Mutating a helical minibinder against a B30.2/SPRY domain

The starting design was a 65-residue minibinder that laid two helices against a B30.2/SPRY domain-containing protein from Clupeocephala.

Target sequence: MYYLINCVLSSSDSCPLTLDPNTVNKNLLLSEENRVIEYNREELTYPDHPDRFEGFPQALCRERVCGRCYWEVEWSGWVGISVSYKSISRKVWGKECEFGCNDQSWSLYCSDSSCSFWHNNKQTKLPVVSSSSRIGVYVDHSAGTLSFYSVSDTMTLIHSVHTAFTQPLYAGFWASKFFTGLILT

Starting binder: DSEEEEEAFKKKILEIIDKLMKAAGKIFNALIKEAKKNGEDPKKLEKLKKKVRQFFVDLRLIFKQ

Computed backbone of the complex, before any changes:
């Protein structure tokens, strides 16, 4: 079973986003001009790269998030919708590389049965968000604001954090094979 | 409370999995490096590395929920 994850870019002139193929883990398939990622059980053929995530099924976008940026993500399955410093570790098989499990990254993890926010390896459990809604992400880098929204006919705040950002941020994505369905069997 | 005990158990298990996963990654990287240095084909080691990584990713996911 495969999950399709979309990175749907905001129409804002200042915040274009595309996935960086040099960062993408070998279990993630990029398509649609690097705007869609999907977990693939078999490793794909990507050249080795120092920036490629190896321990977890993750990718970063190419563009920096400086200033104020907003973007939306259509999602399905089990996903992490993240921001991260570029300095995040790529090769270690551990929490130093997983979005939200270290001090380099912040991540909202959503599935059909759970929603949680992670930073610095600490979980904040949140009400479940329907996958029929998009997830909106807002960053104000200078103000130190990161906010997540559920976006449908209306826009509802899911979670917001306020912290000093000391490096440029990049949008990132974590994707898993649906795992929840197969684990329960 | 049993819910607090379950969450503490999951956190402890995640810490153990994290340590084991890191050790496994270091071991495979060293084995593959040594095989290449000796002119040996590392293909079987790389295949096993991939399976072991996936095992730890899946296992970690069970306890992150």

Helix 1 ran along target residues Val92 to Glu96, with binder Met21 against target Phe56 and Trp93. Helix 2 stretched from target Glu43 to an aromatic patch around Trp78 and Trp174, and binder Arg60 and Lys64 formed salt bridges with target Glu98. All structures and effects described here came from computation, not experiment. Every mutation was made in the binder, and "the template" means the best design up to that point.

1. The first design combined Ala24 to Gln, Arg53 to Ile and Lys64 to Tyr. Ala24 had rested on target Trp93, Arg53 had paired with target Glu43, and Lys64 with target Glu98. The predicted effect on binding was strongly detrimental, and the mutations were dropped. No reliable pose emerged. Losing the salt bridges may have mattered, but the mutations could not be judged separately.

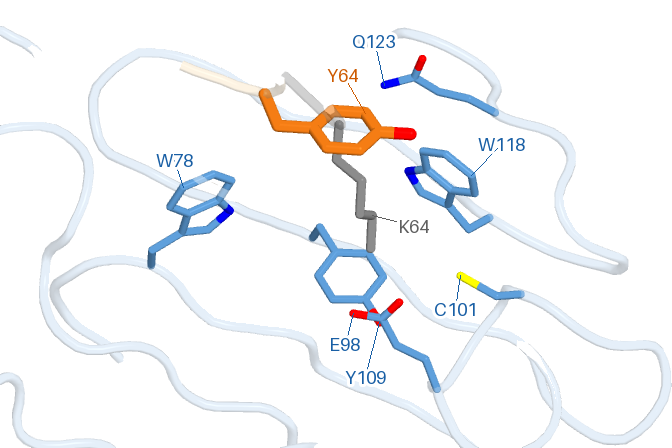
Lys64 to Tyr laid onto the earlier pose near target Glu98 and Trp118, with the old side chain gray, the new one orange and target residues blue. Throughout, dashed lines are the polar contacts of just the one model drawn; the description keeps to bonds found in a majority of the models.

2. Arg53 to Lys was tried alone. Besides pairing with target Glu43, the arginine had hydrogen-bonded to the backbone of target Glu54 and lain against Gly55 and Trp93. Modelled association was disfavored relative to the template, so Arg53 stayed. Lysine kept the backbone bond and Trp93 but lost Glu43 and Gly55, while binder Asp18 let go of target Lys95. Positive charge alone was apparently insufficient in this setting.

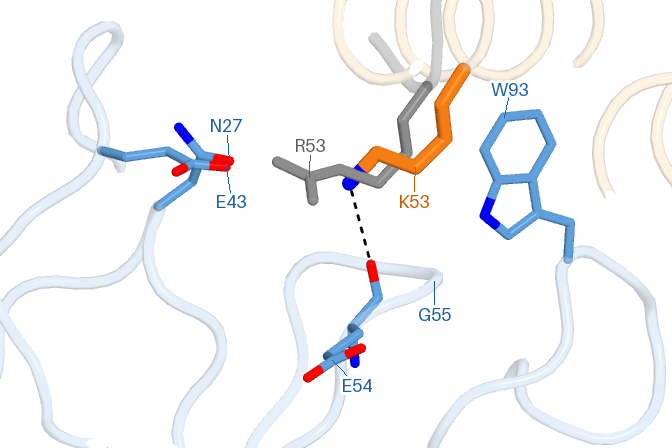
Arg53 to Lys, with target Glu43, Glu54, Gly55 and Trp93.

3. Lys64 to Glu reversed the charge of a residue that had paired with target Glu98 and leaned on Trp118. For binding, the computed result was a large loss, and the template stood. The variant could not be placed with confidence. A carboxylate facing target Glu98 would probably turn attraction into repulsion.

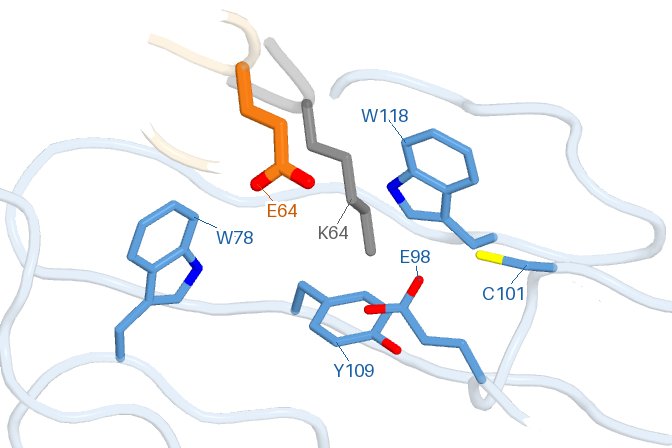
Lys64 to Glu laid onto the earlier pose, near target Glu98, Tyr109 and Trp118.

4. Gly25 to Met added a side chain where helix 1 had only grazed target Trp93. Its effect on predicted binding was severely detrimental, and glycine was kept. There was no trustworthy pose to inspect, though the helix may pass too close to the indole ring to accommodate methionine.

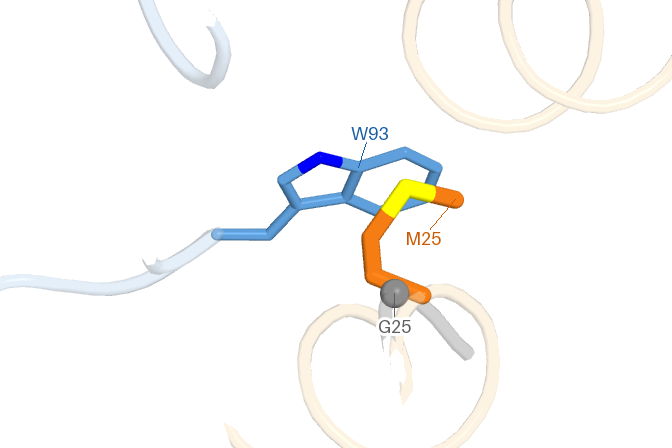
Gly25 to Met laid onto the earlier pose beside target Trp93.

5. Ala24 to Leu, Arg53 to Val and Gln54 to Arg came together. Ala24 and Arg53 had shared target Trp93, while Gln54 had lightly brushed target Asn27 and Tyr39. Association was predicted to be less favorable, leaving the template unchanged. Arg54 gained a hydrogen bond to target Asn27, but Leu24 hardly reached Trp93 and Val53 kept only that ring. Binder Asp18 again lost target Lys95. The new bond probably could not make up for the polar contacts removed.

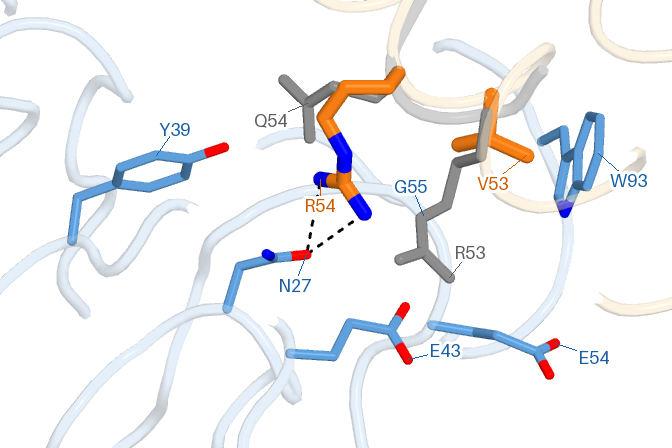
Arg53 to Val and Gln54 to Arg, with target Asn27, Tyr39, Glu43 and Trp93.

6. Lys50 to Asn shortened a helix 2 side chain that had lain against target Glu43. The result for predicted binding was a large gain, and this design became the template. Asn50 still touched Glu43, and the changes appeared among its neighbors. Binder Arg53 moved its backbone hydrogen bond from target Glu54 to Gly55, binder Gln54 bonded to the backbone of target Arg41, and binder Val57 settled onto target Pro57. The smaller residue may have let the helix seat more snugly.

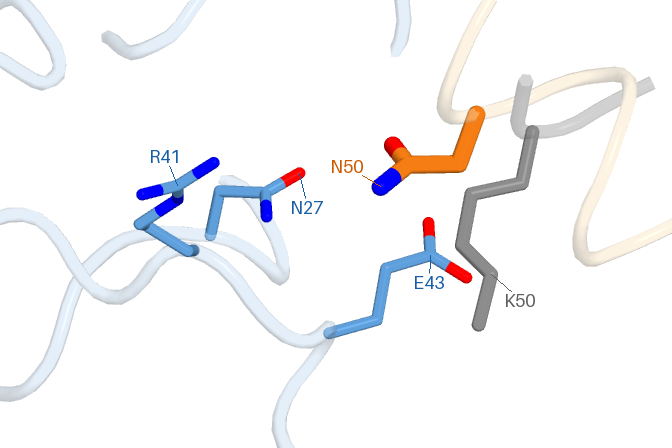
Lys50 to Asn, with target Asn27, Arg41 and Glu43.

7. Glu7 to Gln, Asn50 to Leu and Val57 to Thr were combined. Glu7 had paired with target Lys125, Asn50 had touched target Glu43, and Val57 had covered target Phe56 and Pro57. The computed effect on binding was very unfavorable, so none was kept. Gln7 lost the salt bridge, Leu50 found no consistent partner, and Thr57 traded Pro57 for a hydrogen bond to the target Gly55 backbone. Any of these losses could have contributed.

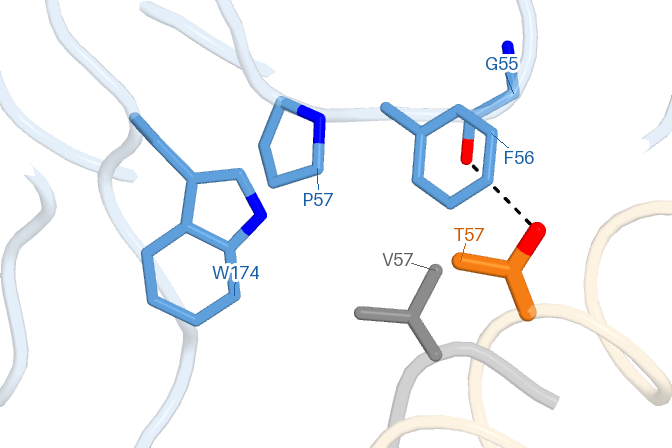
Val57 to Thr, with target Gly55, Phe56 and Pro57.

8. The next design carried Lys22 to Arg, Val52 to Ile and Leu61 to Asp. Lys22 had engaged target Val92, Glu96 and the Trp93 backbone, Val52 had skimmed Trp93, and Leu61 had rested on target Trp78 and Trp174. Modelled association was disfavored, and the template remained. Arg22 kept only the Glu96 salt bridge, Ile52 stayed peripheral, and Asp61 lost Trp78. Placing a charge against aromatic rings was one likely cost.

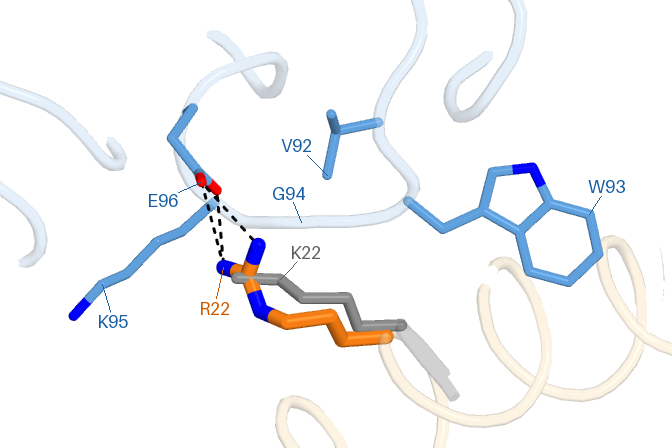
Lys22 to Arg, with target Val92, Trp93 and Glu96.

9. Arg53 to Leu replaced a side chain that by now hydrogen-bonded to target Asn27 and the Gly55 backbone. The binding prediction was a loss relative to the template, and arginine was retained. Leucine lay against target Glu54, Gly55 and Trp93 but could not supply those bonds, and binder Gln54 lost its bonds to target Tyr39 and Arg41. The position seemed to need a polar tip as well as a greasy stem.

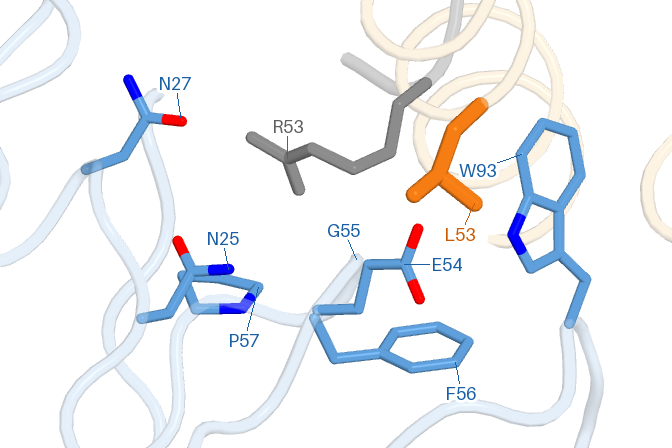
Arg53 to Leu, with target Asn27, Glu54, Gly55 and Trp93.

10. Leu14 to Phe, Gln54 to Trp and Arg60 to Tyr introduced aromatic rings. Leu14 had just reached target Trp118, Gln54 had bonded to target Tyr39 and Arg41, and Arg60 had spanned target Phe56 and Glu98. The expected effect on binding was strongly detrimental, and the set was discarded. Phe14 met target Lys95 and Asn121, Trp54 met target Tyr39 and Lys177, and Tyr60 kept Phe56. The added packing apparently did not repay the lost hydrogen bonds and salt bridge.

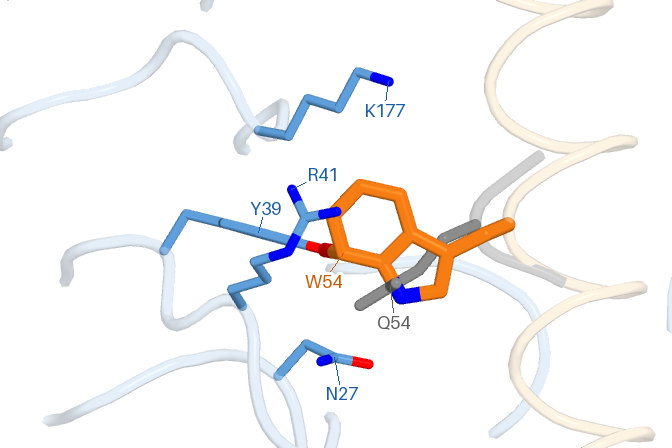
Gln54 to Trp, with target Tyr39, Arg41 and Lys177.

11. Arg53 to Lys was tried again, now in the Asn50 template, where arginine had bonded to target Asn27 and Gly55. Predicted association was on par with the template, which was kept. Lysine held the Asn27 bond and the packing against target Gly55 and Trp93, although the bond to the Gly55 backbone went. Unlike in design 2, there was no salt bridge to target Glu43 to lose, which may explain the tolerance.

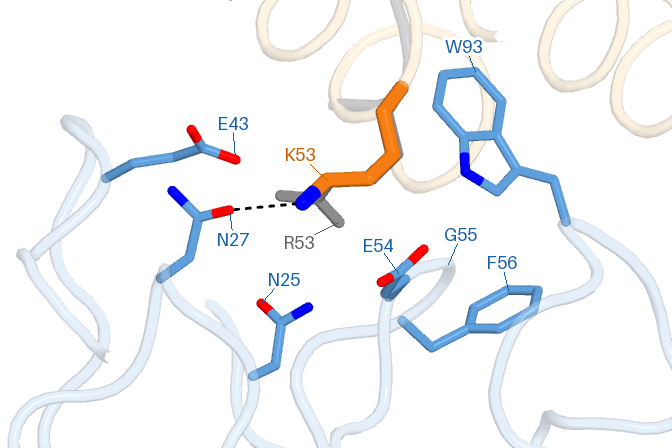
Arg53 to Lys, with target Asn27, Gly55 and Trp93.

12. Glu7 to Gln, Lys22 to Leu and Lys64 to Trp changed the salt-bridge partners of target Lys125, Glu96 and Glu98, respectively. Computed binding showed a loss, so the template stayed. Gln7 and Leu22 made only glancing contact, while Trp64 spread across target Trp78, Tyr109, Trp118 and Trp174. Even this broad aromatic contact seemed unable to offset the missing charge pairs.

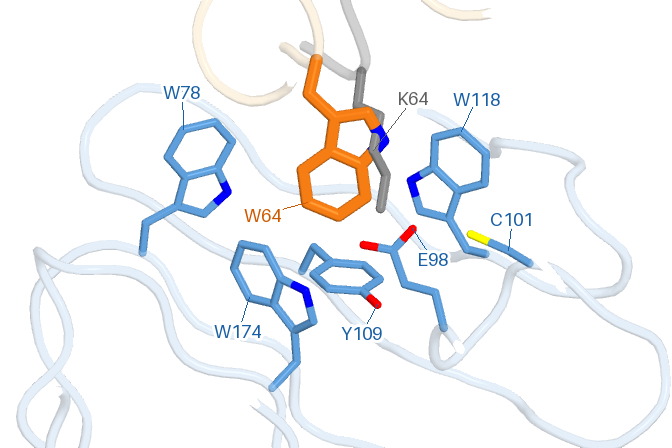
Lys64 to Trp, with target Trp78, Glu98, Tyr109, Trp118 and Trp174.

13. Lys22 to Ser, Leu61 to Phe and Gln65 to Asp followed. Lys22 had paired with target Glu96, Leu61 had touched target Trp78 and Trp174, and the terminal Gln65 had met target Trp78 and Lys125. The modelled effect on binding was heavily detrimental, and nothing was carried forward. Ser22 kept only its backbone bond to target Trp93, Phe61 exchanged target Trp174 for Phe178, and Asp65 largely disengaged. Binder Arg60 also slipped off target Phe56, so the damage may have been spread over several sites.

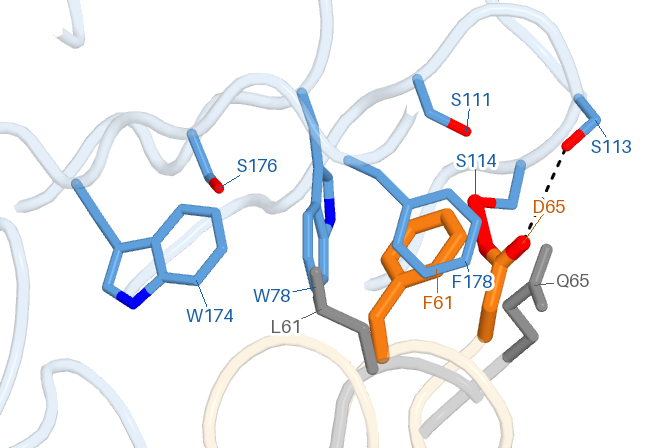
Leu61 to Phe and Gln65 to Asp, with target Trp78, Ser114, Trp174 and Phe178.

14. Leu61 to Asp was made alone, at the contact with target Trp78 and Trp174. Association was computed to be disfavored, and leucine stayed. Aspartate still touched those rings and hydrogen-bonded to target Ser176, but it sat close to target Glu98. Charge repulsion and the cost of stripping water from a carboxylate probably outweighed the new bond.

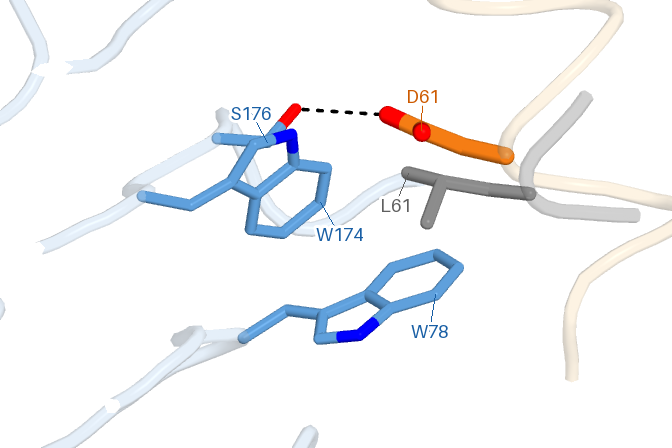
Leu61 to Asp, with target Trp78, Trp174 and Ser176.

15. Gln54 to Glu put an acid in place of an amide that had hydrogen-bonded to target Tyr39 and the Arg41 backbone. The predicted result was a gain in binding, making this the new template. Binder Glu54 kept the Tyr39 bond and lost the one to Arg41, while binder Arg53 gained a bond to target Tyr39. The contacts did not fully explain the gain, although nearby target Arg41 and Lys177 may favor a negative charge.

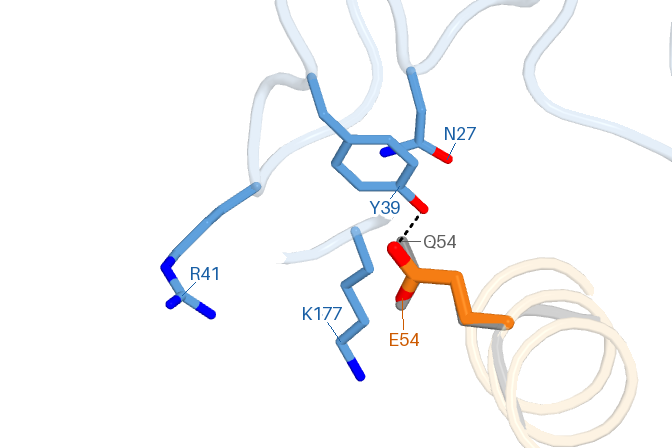
Gln54 to Glu, with target Tyr39, Arg41 and Lys177.

16. Val57 to Lys changed the helix 2 residue resting on target Phe56 and Pro57. The effect on predicted binding was sharply detrimental, and valine was kept. No dependable pose was found. A long, charged side chain probably fit poorly on this close, nonpolar surface.

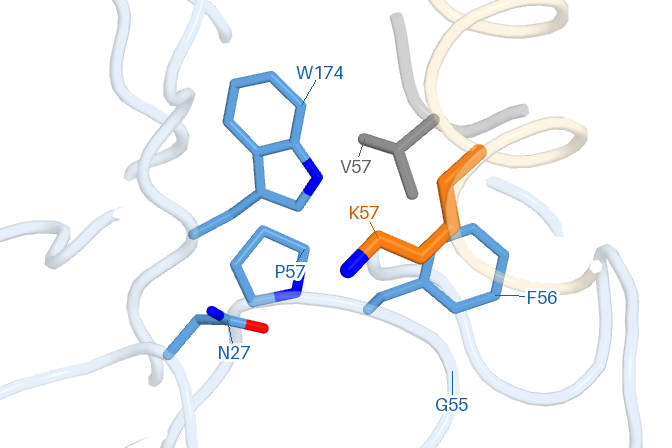
Val57 to Lys laid onto the earlier pose, near target Phe56, Pro57 and Trp174.

17. Lys11 to Met, Asp58 to Phe and Leu61 to Trp were made together. Lys11 had lacked a steady partner, Asp58 had paired with target Lys177, and Leu61 had lain on target Trp78 and Trp174. Modelled association was favored over the template, and all three were adopted. Met11 only brushed target Trp118 and Asn121, whereas Phe58 met target Trp78 and Trp61 covered target Trp78, Tyr109, Ser111 and Trp174. Binder Lys64 also reached Tyr109, and binder Gln65 left Trp78 to bond with target Ser114 and Lys125. Fuller coverage of the aromatic patch was a plausible reason, though no single mutation could be credited.

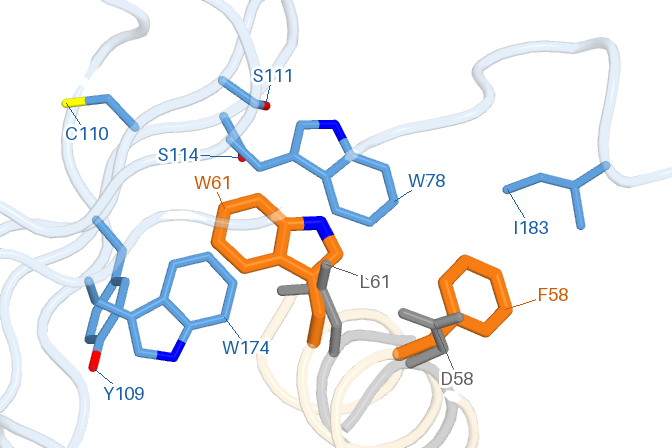
Leu61 to Trp and Asp58 to Phe, with target Trp78, Tyr109, Ser111 and Trp174.

Design 17 was the best overall, with predicted binding far better than at the start. It carried Lys11 to Met, Lys50 to Asn, Gln54 to Glu, Asp58 to Phe and Leu61 to Trp. In its confidently modelled interface, binder Asn50 also bonded to target Asn27, and binder Glu54 paired with target Lys177.

Final binder: DSEEEEEAFKMKILEIIDKLMKAAGKIFNALIKEAKKNGEDPKKLEKLKNKVREFFVFLRWIFKQ

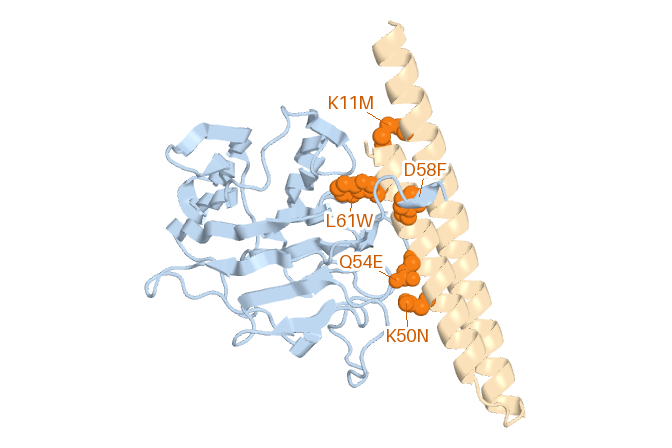
The whole final complex, with the target pale blue, the binder pale orange and side chains that differ from the start as orange spheres.

Against this target, the predictions favored a binder whose helix 2 changed character along its length. Facing target Asn27, Tyr39 and Glu43, they preferred a polar group of Asn50, Arg53 and Glu54 on the binder, with Lys53 tolerated only after Asn50 was in place. Further along, they favored compact Val57 on target Phe56 and Pro57, then Phe58 and Trp61, tested together with Met11, on the patch around target Trp78. The best designs kept binder Arg60 and Lys64 beside target Glu98. On helix 1 they kept Met21 and the small Gly25 by target Trp93, with Glu7 and Lys22 paired to target Lys125 and Glu96, although those pairs were never tested alone.

The predictions argued against acids at binder positions 61 and 64, lysine at 57, a bulky residue such as methionine at 25 and purely hydrophobic side chains at 53. Added aromatic contact did not pay off in designs that also gave up a salt bridge to target Glu98.